# Mutations in a minibinder against bacterial 3-dehydroquinate dehydratase

Target, 3-dehydroquinate dehydratase: MRHVLVLNGPNLNLLGVREPEVYGSATLADIGALCRAEGLLLGLVVDFRQTNAEHEMLAWIHAARGVYNAIAINAAAWTHTSIALHDALKTFDGPVVEVHLSEPMEREAFRHTSYIEPLAAARFAGMGPEGYVRALAWIAQSERPGP

Starting binder: REEKIEEIREEFRELSEVYRELYIKFFLRAYKNGDPALAEYFYKRFERGMERLNRKYGELLREVERQ

Computed backbone of the complex, before any changes:
């Protein structure tokens, strides 16, 4: 059974309340449940987390080494600001998939740079909750079956 | 053989129930929030998921029957 850590950065805990015209009405709890359900179909055990504390995110990534097979991450604002997060993710011993609910390139200029993209094995943006499903599907297909 | 068939059926039933409960809840919430695009998305995910479950467990049962 493959384990996937799905990480969510700052302010995503307010999803479904803030800017529904941008992000829709889905809550983060909805997306977490979606990921777990689709993970069952894909043979993945999904651990779904969110934090507004950067040090906690870094600690989770450090602890993921040797425990999780892959990380899917929606780093939110930290996508555009955090070299520390970039460096932490580079230490991870499996693929990292970048996820965004909206498309950052279609928004404010300060969202156009991603510190995650250079280390990411794949990127899914601008498709709402489907981006998470696509990330899980990519992870499921990227690993060869064992003996 | 009969014990293995029953294990496969029980697993299918359990996963189908979990899958259905989650997607009914998602659909109803999206509908209540006035978000028909999201409601349609959850419905389509549900349909695809049930189709995959039916295919997977149908194949498992056929394999056991061929032995």

All structures here are computed models of the target–binder complex, and all binding outcomes are predictions rather than measurements.

## Round 1: R45→I

R45, in the binder's second helix, forms salt bridges with target E38 and E130. Replacing it with isoleucine is predicted to be tolerated, with affinity about level, and the starting design remains the reference. I45 packs against target L34, while binder R48 and Y41 make new bonds to target E130, which may offset the lost bridges.

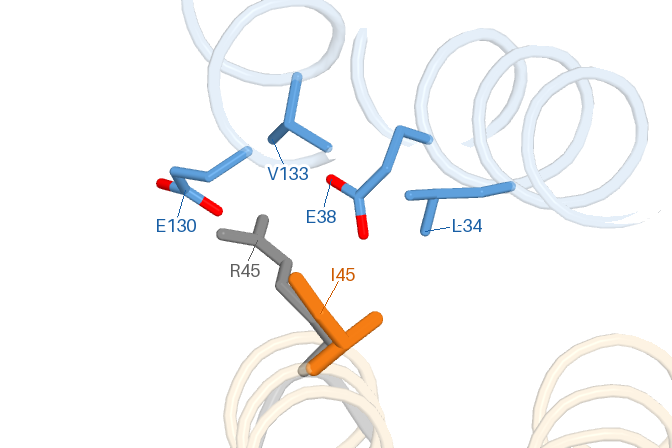
R45→I beside target L34, E38, E130 and V133, with the old side chain gray, the new one orange and target residues blue. Here and below, any dashes link polar atoms that lie close in one sampled model; the text counts only contacts that most of the models share.

## Round 2: F26→L

In the first helix, F26 lies against target D30, A33 and L34. With leucine here, predicted affinity rises sharply, and this variant becomes the reference. L26 keeps the same partners, while binder V18 gains contact with target L40 and binder R45 with target V133. The smaller hydrophobic side chain probably lets the helices settle closer to the target.

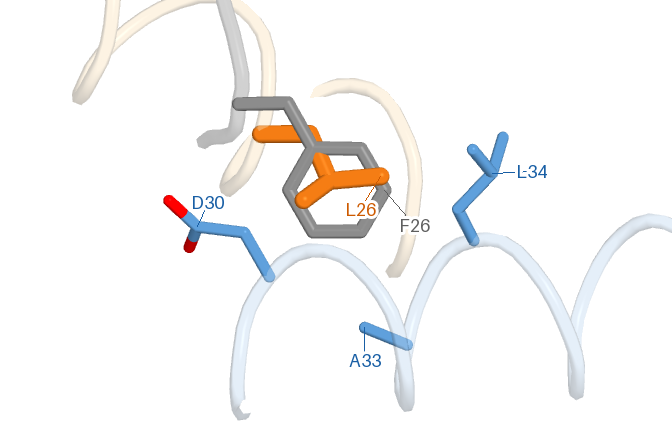
F26→L with target D30, A33 and L34.

## Round 3: G49→A

G49, in the second helix, only grazes target L41. Alanine weakens the modelled interaction and is not kept. Its methyl group packs against that leucine, but binder L15 and V18 lose target L40, and binder Y19 loses its hydrogen bond to target E38. Even a small side chain may push the surfaces apart here.

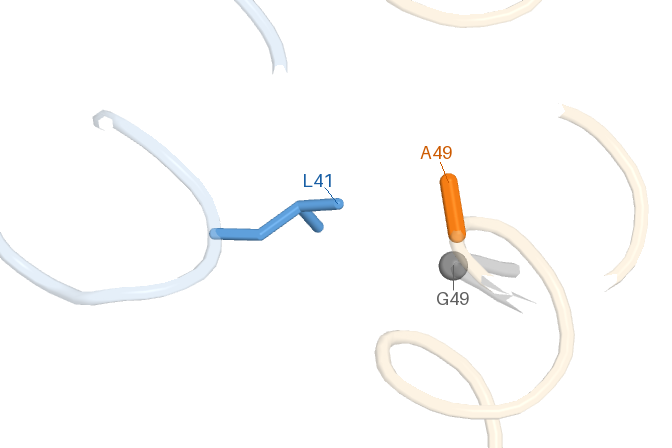
G49→A with target L41.

## Round 4: L15→K

L15, in the first helix, rests on target L40. Lysine is computed to be favorable and joins the reference. K15 makes little contact with that leucine, so the contacts do not explain the gain; a charged residue may simply suit this edge of the interface.

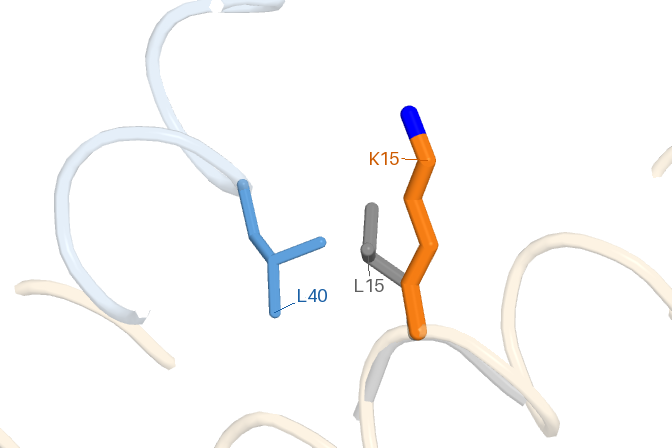
L15→K with target L40.

## Round 5: L26→H

Histidine replaces L26, which packs against target D30, A33 and L34. Predicted affinity falls steeply, and leucine stays. H26 hydrogen-bonds to target D30 and reaches target A29, but leaves target L34, as does binder F42. The new polar bond seems a poor exchange for that hydrophobic packing.

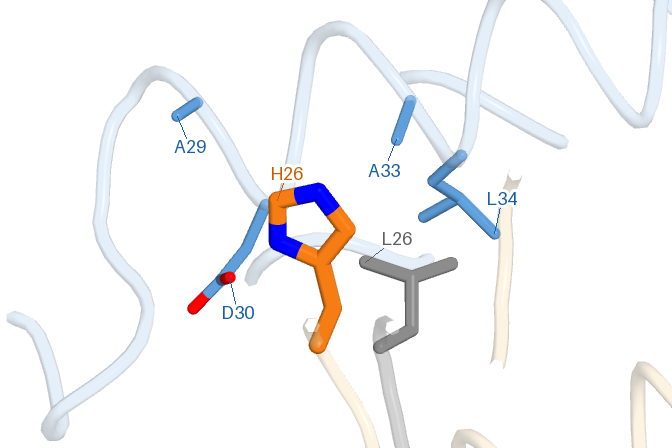
L26→H with target A29, D30, A33 and L34.

## Round 6: V18→I, L26→V, F42→D, R45→K

Binder V18 touches target L40, and both L26 and F42 contact target L34. R45 bridges target E38 and E130. The set is predicted to be severely damaging and is dropped. No reliable binding pose emerges. Thinner hydrophobic cover over target L34 and a new charge beside it are plausible causes, though no mutation is isolated.

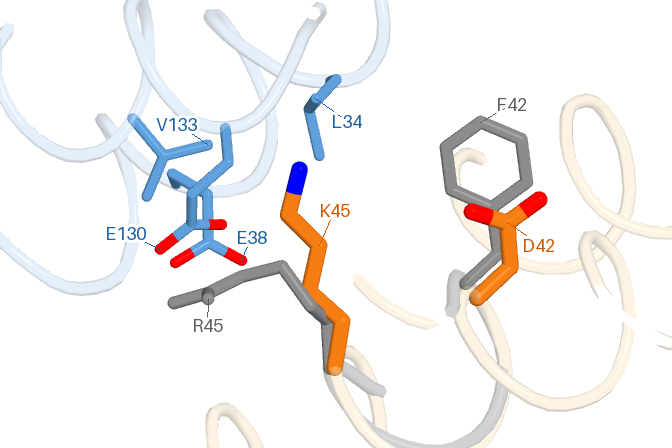
R45→K and F42→D laid onto the reference pose, with target L34, E38, E130 and V133.

## Round 7: Y19→L, L26→V, F42→D, R52→E

Binder Y19 packs against target A37 and L41 and bonds to target E38. L26 and F42 share target L34, and R52 brushes target L42. The modelled interaction gets far weaker, so the reference stands. The binder's placement is again uncertain. L26→V and F42→D recur from round 6, making them suspects without separating their effects.

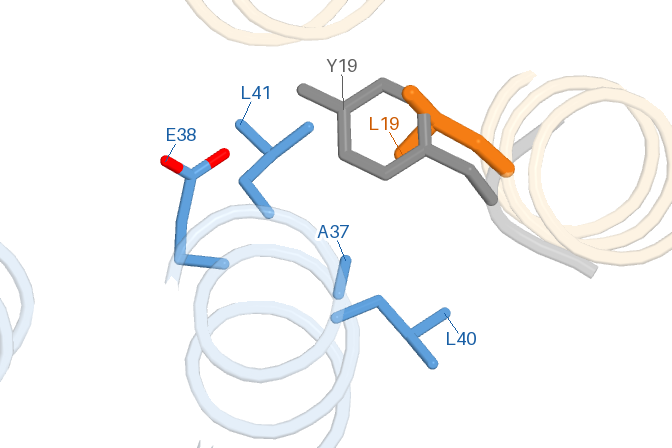
Y19→L laid onto the reference pose, with target A37, E38, L40 and L41.

## Round 8: E6→R, R48→E, R62→A, E65→R

None of these binder residues, spread over both helices, has a lasting contact with the target. Together the mutations are computed to be unfavorable and are discarded. The replacements make no lasting contacts either, though binder Y19 loses its bond to target E38. The contacts leave the cause unclear.

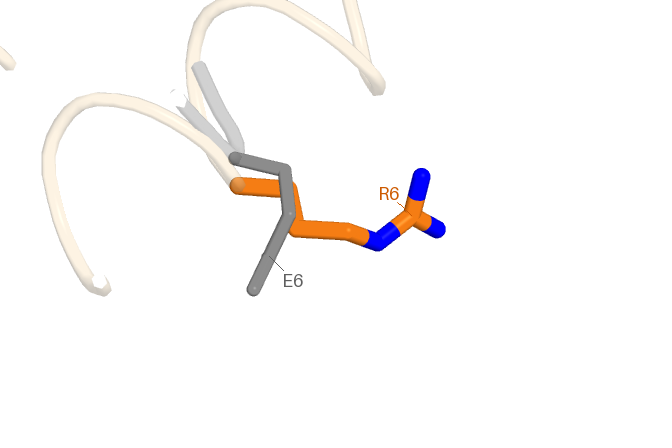
E6→R, with no target residue near enough to be drawn.

## Round 9: Y19→I, D35→K, Y41→R, R45→H

All four binder residues make polar contacts: Y19 with target E38, the loop residue D35 with target S25, Y41 with target E130, and R45 with both glutamates. Predicted affinity drops greatly, and nothing is carried forward. The model finds no dependable pose, perhaps because so many anchors change at once.

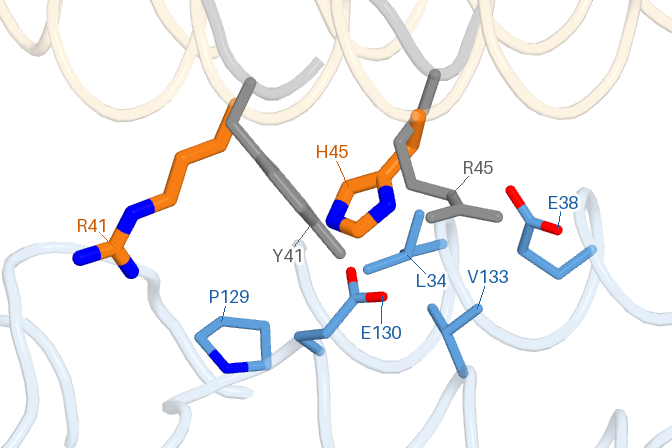
R45→H and Y41→R with target L34, E38, P129, E130 and V133.

## Round 10: Y41→F

Binder Y41 packs against target E130 and hydrogen-bonds to it. Phenylalanine is predicted to be highly damaging, so tyrosine is retained. F41 still touches target E130 and also packs against target L34 and P129, but the hydrogen bond is gone. Since the side chains differ only by a hydroxyl, that bond probably matters more than the added packing.

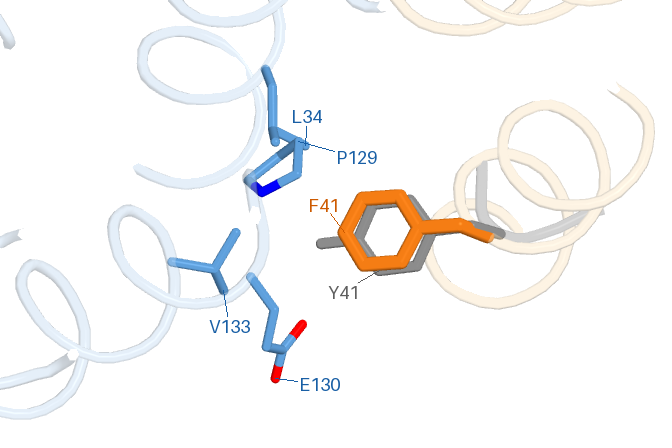
Y41→F with target L34, P129, E130 and V133.

## Round 11: V18→E, Y19→F, R29→K, N33→D

Along the first helix, V18 contacts target L40, while Y19 covers target A37 and L41 and bonds to target E38. R29 pairs with target D30, and N33 skims target S25. The modelled interaction gets stronger, and all four mutations enter the reference.

E18 still touches target L40, and K29 preserves the salt bridge. F19 gives up the hydrogen bond and packs against target A37 and L40. D33 now rests on target S25, and binder R52 on target L41. Better packing may explain the gain, but no single mutation can be credited.

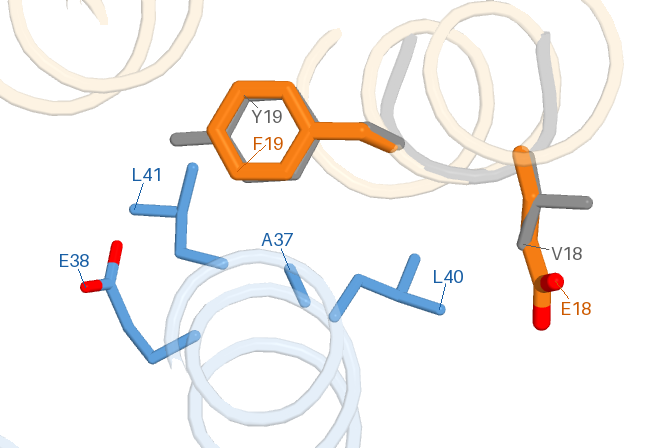
Y19→F and V18→E with target A37, E38, L40 and L41.

## Round 12: L26→Y

Tyrosine takes the place of L26 against target D30, A33 and L34. The mutation is computed to be strongly unfavorable and is set aside. No convincing pose results. Tyrosine is bulkier and more polar than leucine, and the advantage of leucine over phenylalanine already suggests limited room.

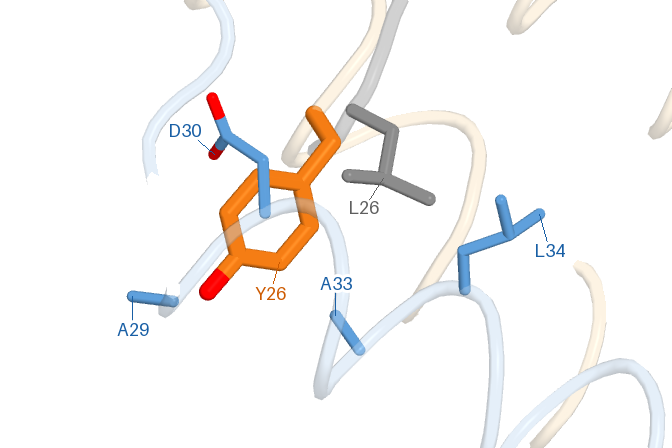
L26→Y with target A29, D30, A33 and L34.

## Round 13: L26→H

Histidine is tried on the updated reference, where L26 has the same neighbors, target D30, A33 and L34. Predicted affinity falls a long way, and the reference is unchanged. This time the binder cannot be placed with confidence. A polar ring appears to suit the site poorly in either background.

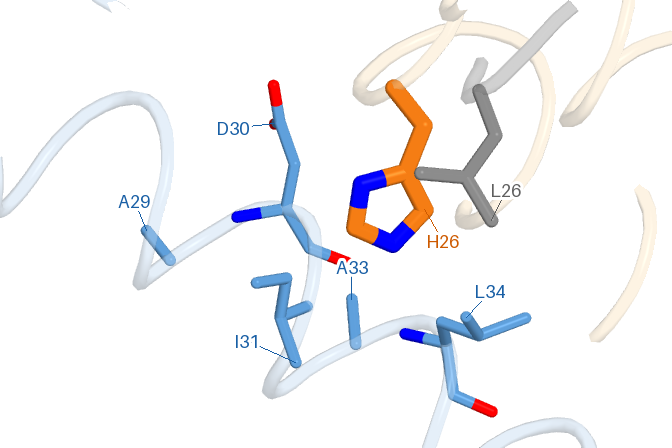
L26→H with target A29, D30, I31, A33 and L34.

## Round 14: F19→N

Binder F19 covers target A37 and L40. Asparagine makes the modelled interaction much weaker and is not adopted. N19 scarcely reaches target L40 and L41, and binder L22 loses target A33 and R36. A short polar side chain probably cannot fill this hydrophobic patch, loosening the neighboring helical turn too.

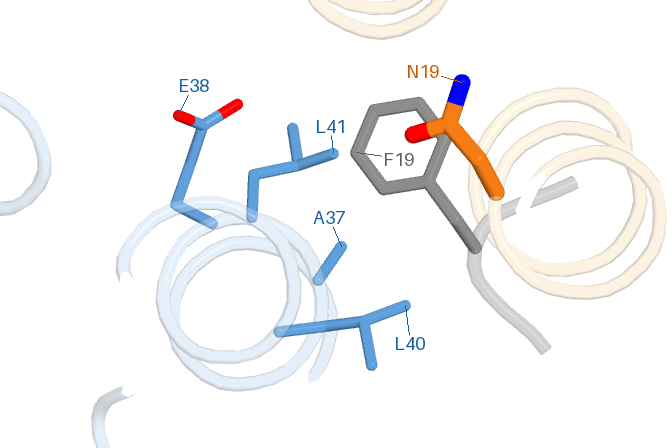
F19→N with target A37, E38, L40 and L41.

## Round 15: K15→Q, D35→G, F42→Y, R45→K

Binder K15 lightly touches target L40, D35 hydrogen-bonds to the side chain and backbone of target S25, F42 contacts target L34, and R45 bridges target E38 and E130. The combination is predicted to be very damaging, and the reference holds. The pose is unresolved. Losing the loop's bonds or placing a hydroxyl near target L34 could contribute, but the effects cannot be separated.

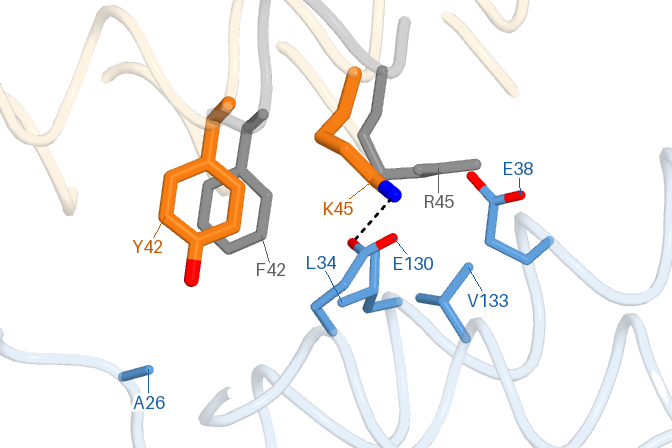
R45→K and F42→Y with target A26, L34, E38, E130 and V133.

## Round 16: E18→R, D33→A, F42→L, G49→Y

Binder E18, D33 and F42 pack against target L40, S25 and L34, respectively, and G49 sits just beside target L41. Predicted affinity falls heavily, and none of the mutations is kept. No reliable complex is obtained. Tyrosine may crowd a site where even alanine is unfavorable, although the other mutations could share the blame.

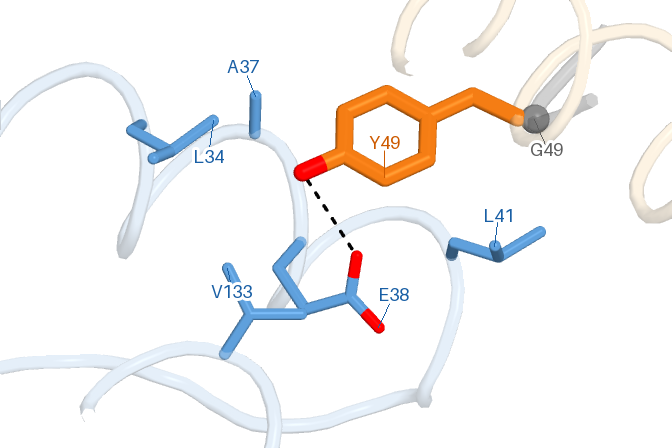
G49→Y with target L34, A37, E38, L41 and V133.

## Round 17: L26→N

Asparagine replaces L26 at its contact with target D30, A33 and L34. This is computed to be highly unfavorable, so L26 remains. The model yields no trustworthy pose. Asparagine is close to leucine in shape, which suggests that the site needs hydrophobic character as well as modest size.

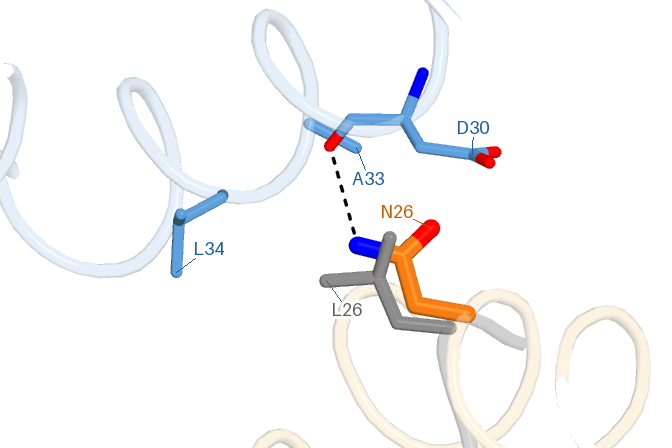
L26→N with target D30, A33 and L34.

## Round 18: G49→K

Lysine replaces G49, which makes only slight contact with target L41. The modelled interaction weakens greatly, and glycine is kept. The binder has no well-defined placement. Although lysine could in principle pair with nearby target E38, a lack of room would account for both this result and that of alanine.

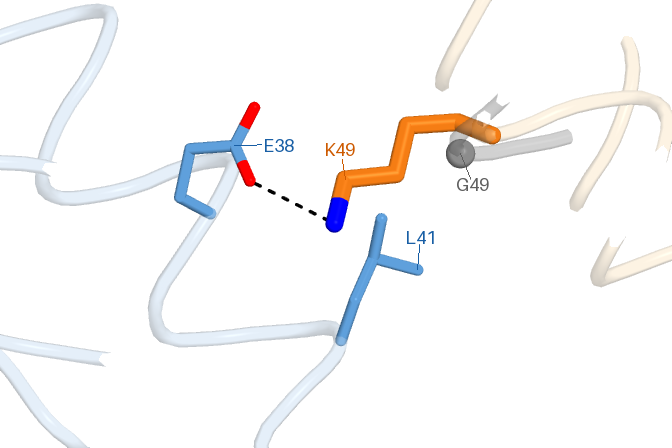
G49→K with target E38 and L41.

## The final design

The best design is the reference from round 11, carrying L15→K, V18→E, Y19→F, F26→L, R29→K and N33→D. Its interface is modelled with confidence, and its predicted affinity is far above that of the starting binder.

Final binder: REEKIEEIREEFREKSEEFRELYIKLFLKAYKDGDPALAEYFYKRFERGMERLNRKYGELLREVERQ

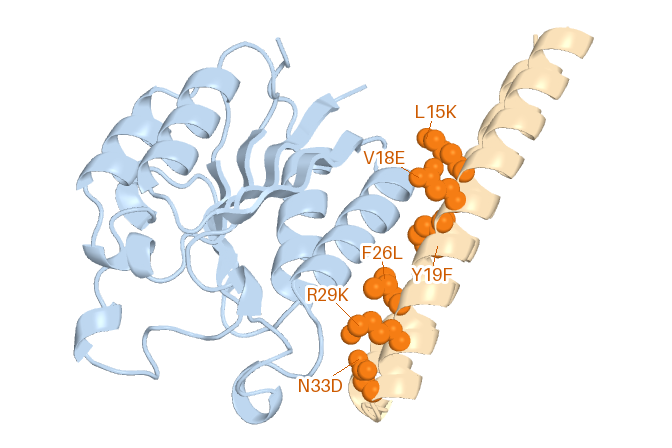
The whole final complex, with the target pale blue, the binder pale orange and side chains that differ from the start as orange spheres.

## What this target wants from a binder

The predictions favor hydrophobic packing along the target helix from D30 to L41. At binder position 26, leucine outperforms phenylalanine, histidine, tyrosine and asparagine. Position 19 suits an aromatic ring over target A37 and L40, rather than a short polar group. Binder L22, Y23, F42 and L53 complete this surface in the model, though none is tested alone. Position 49 does best as glycine, and position 15 prefers lysine to leucine.

Polar contacts border this core. The best supported is the hydrogen bond from binder Y41 to target E130. The model also retains binder Y23 bonded to target E38, binder K29 paired with target D30, and binder D35 bonded to target S25. Binder R45 bridges target E38 and E130, although isoleucine is tolerated there in the starting design.

The predictions argue against polar or bulky residues at binder position 26, added bulk at 49, and removal of the hydroxyl at 41.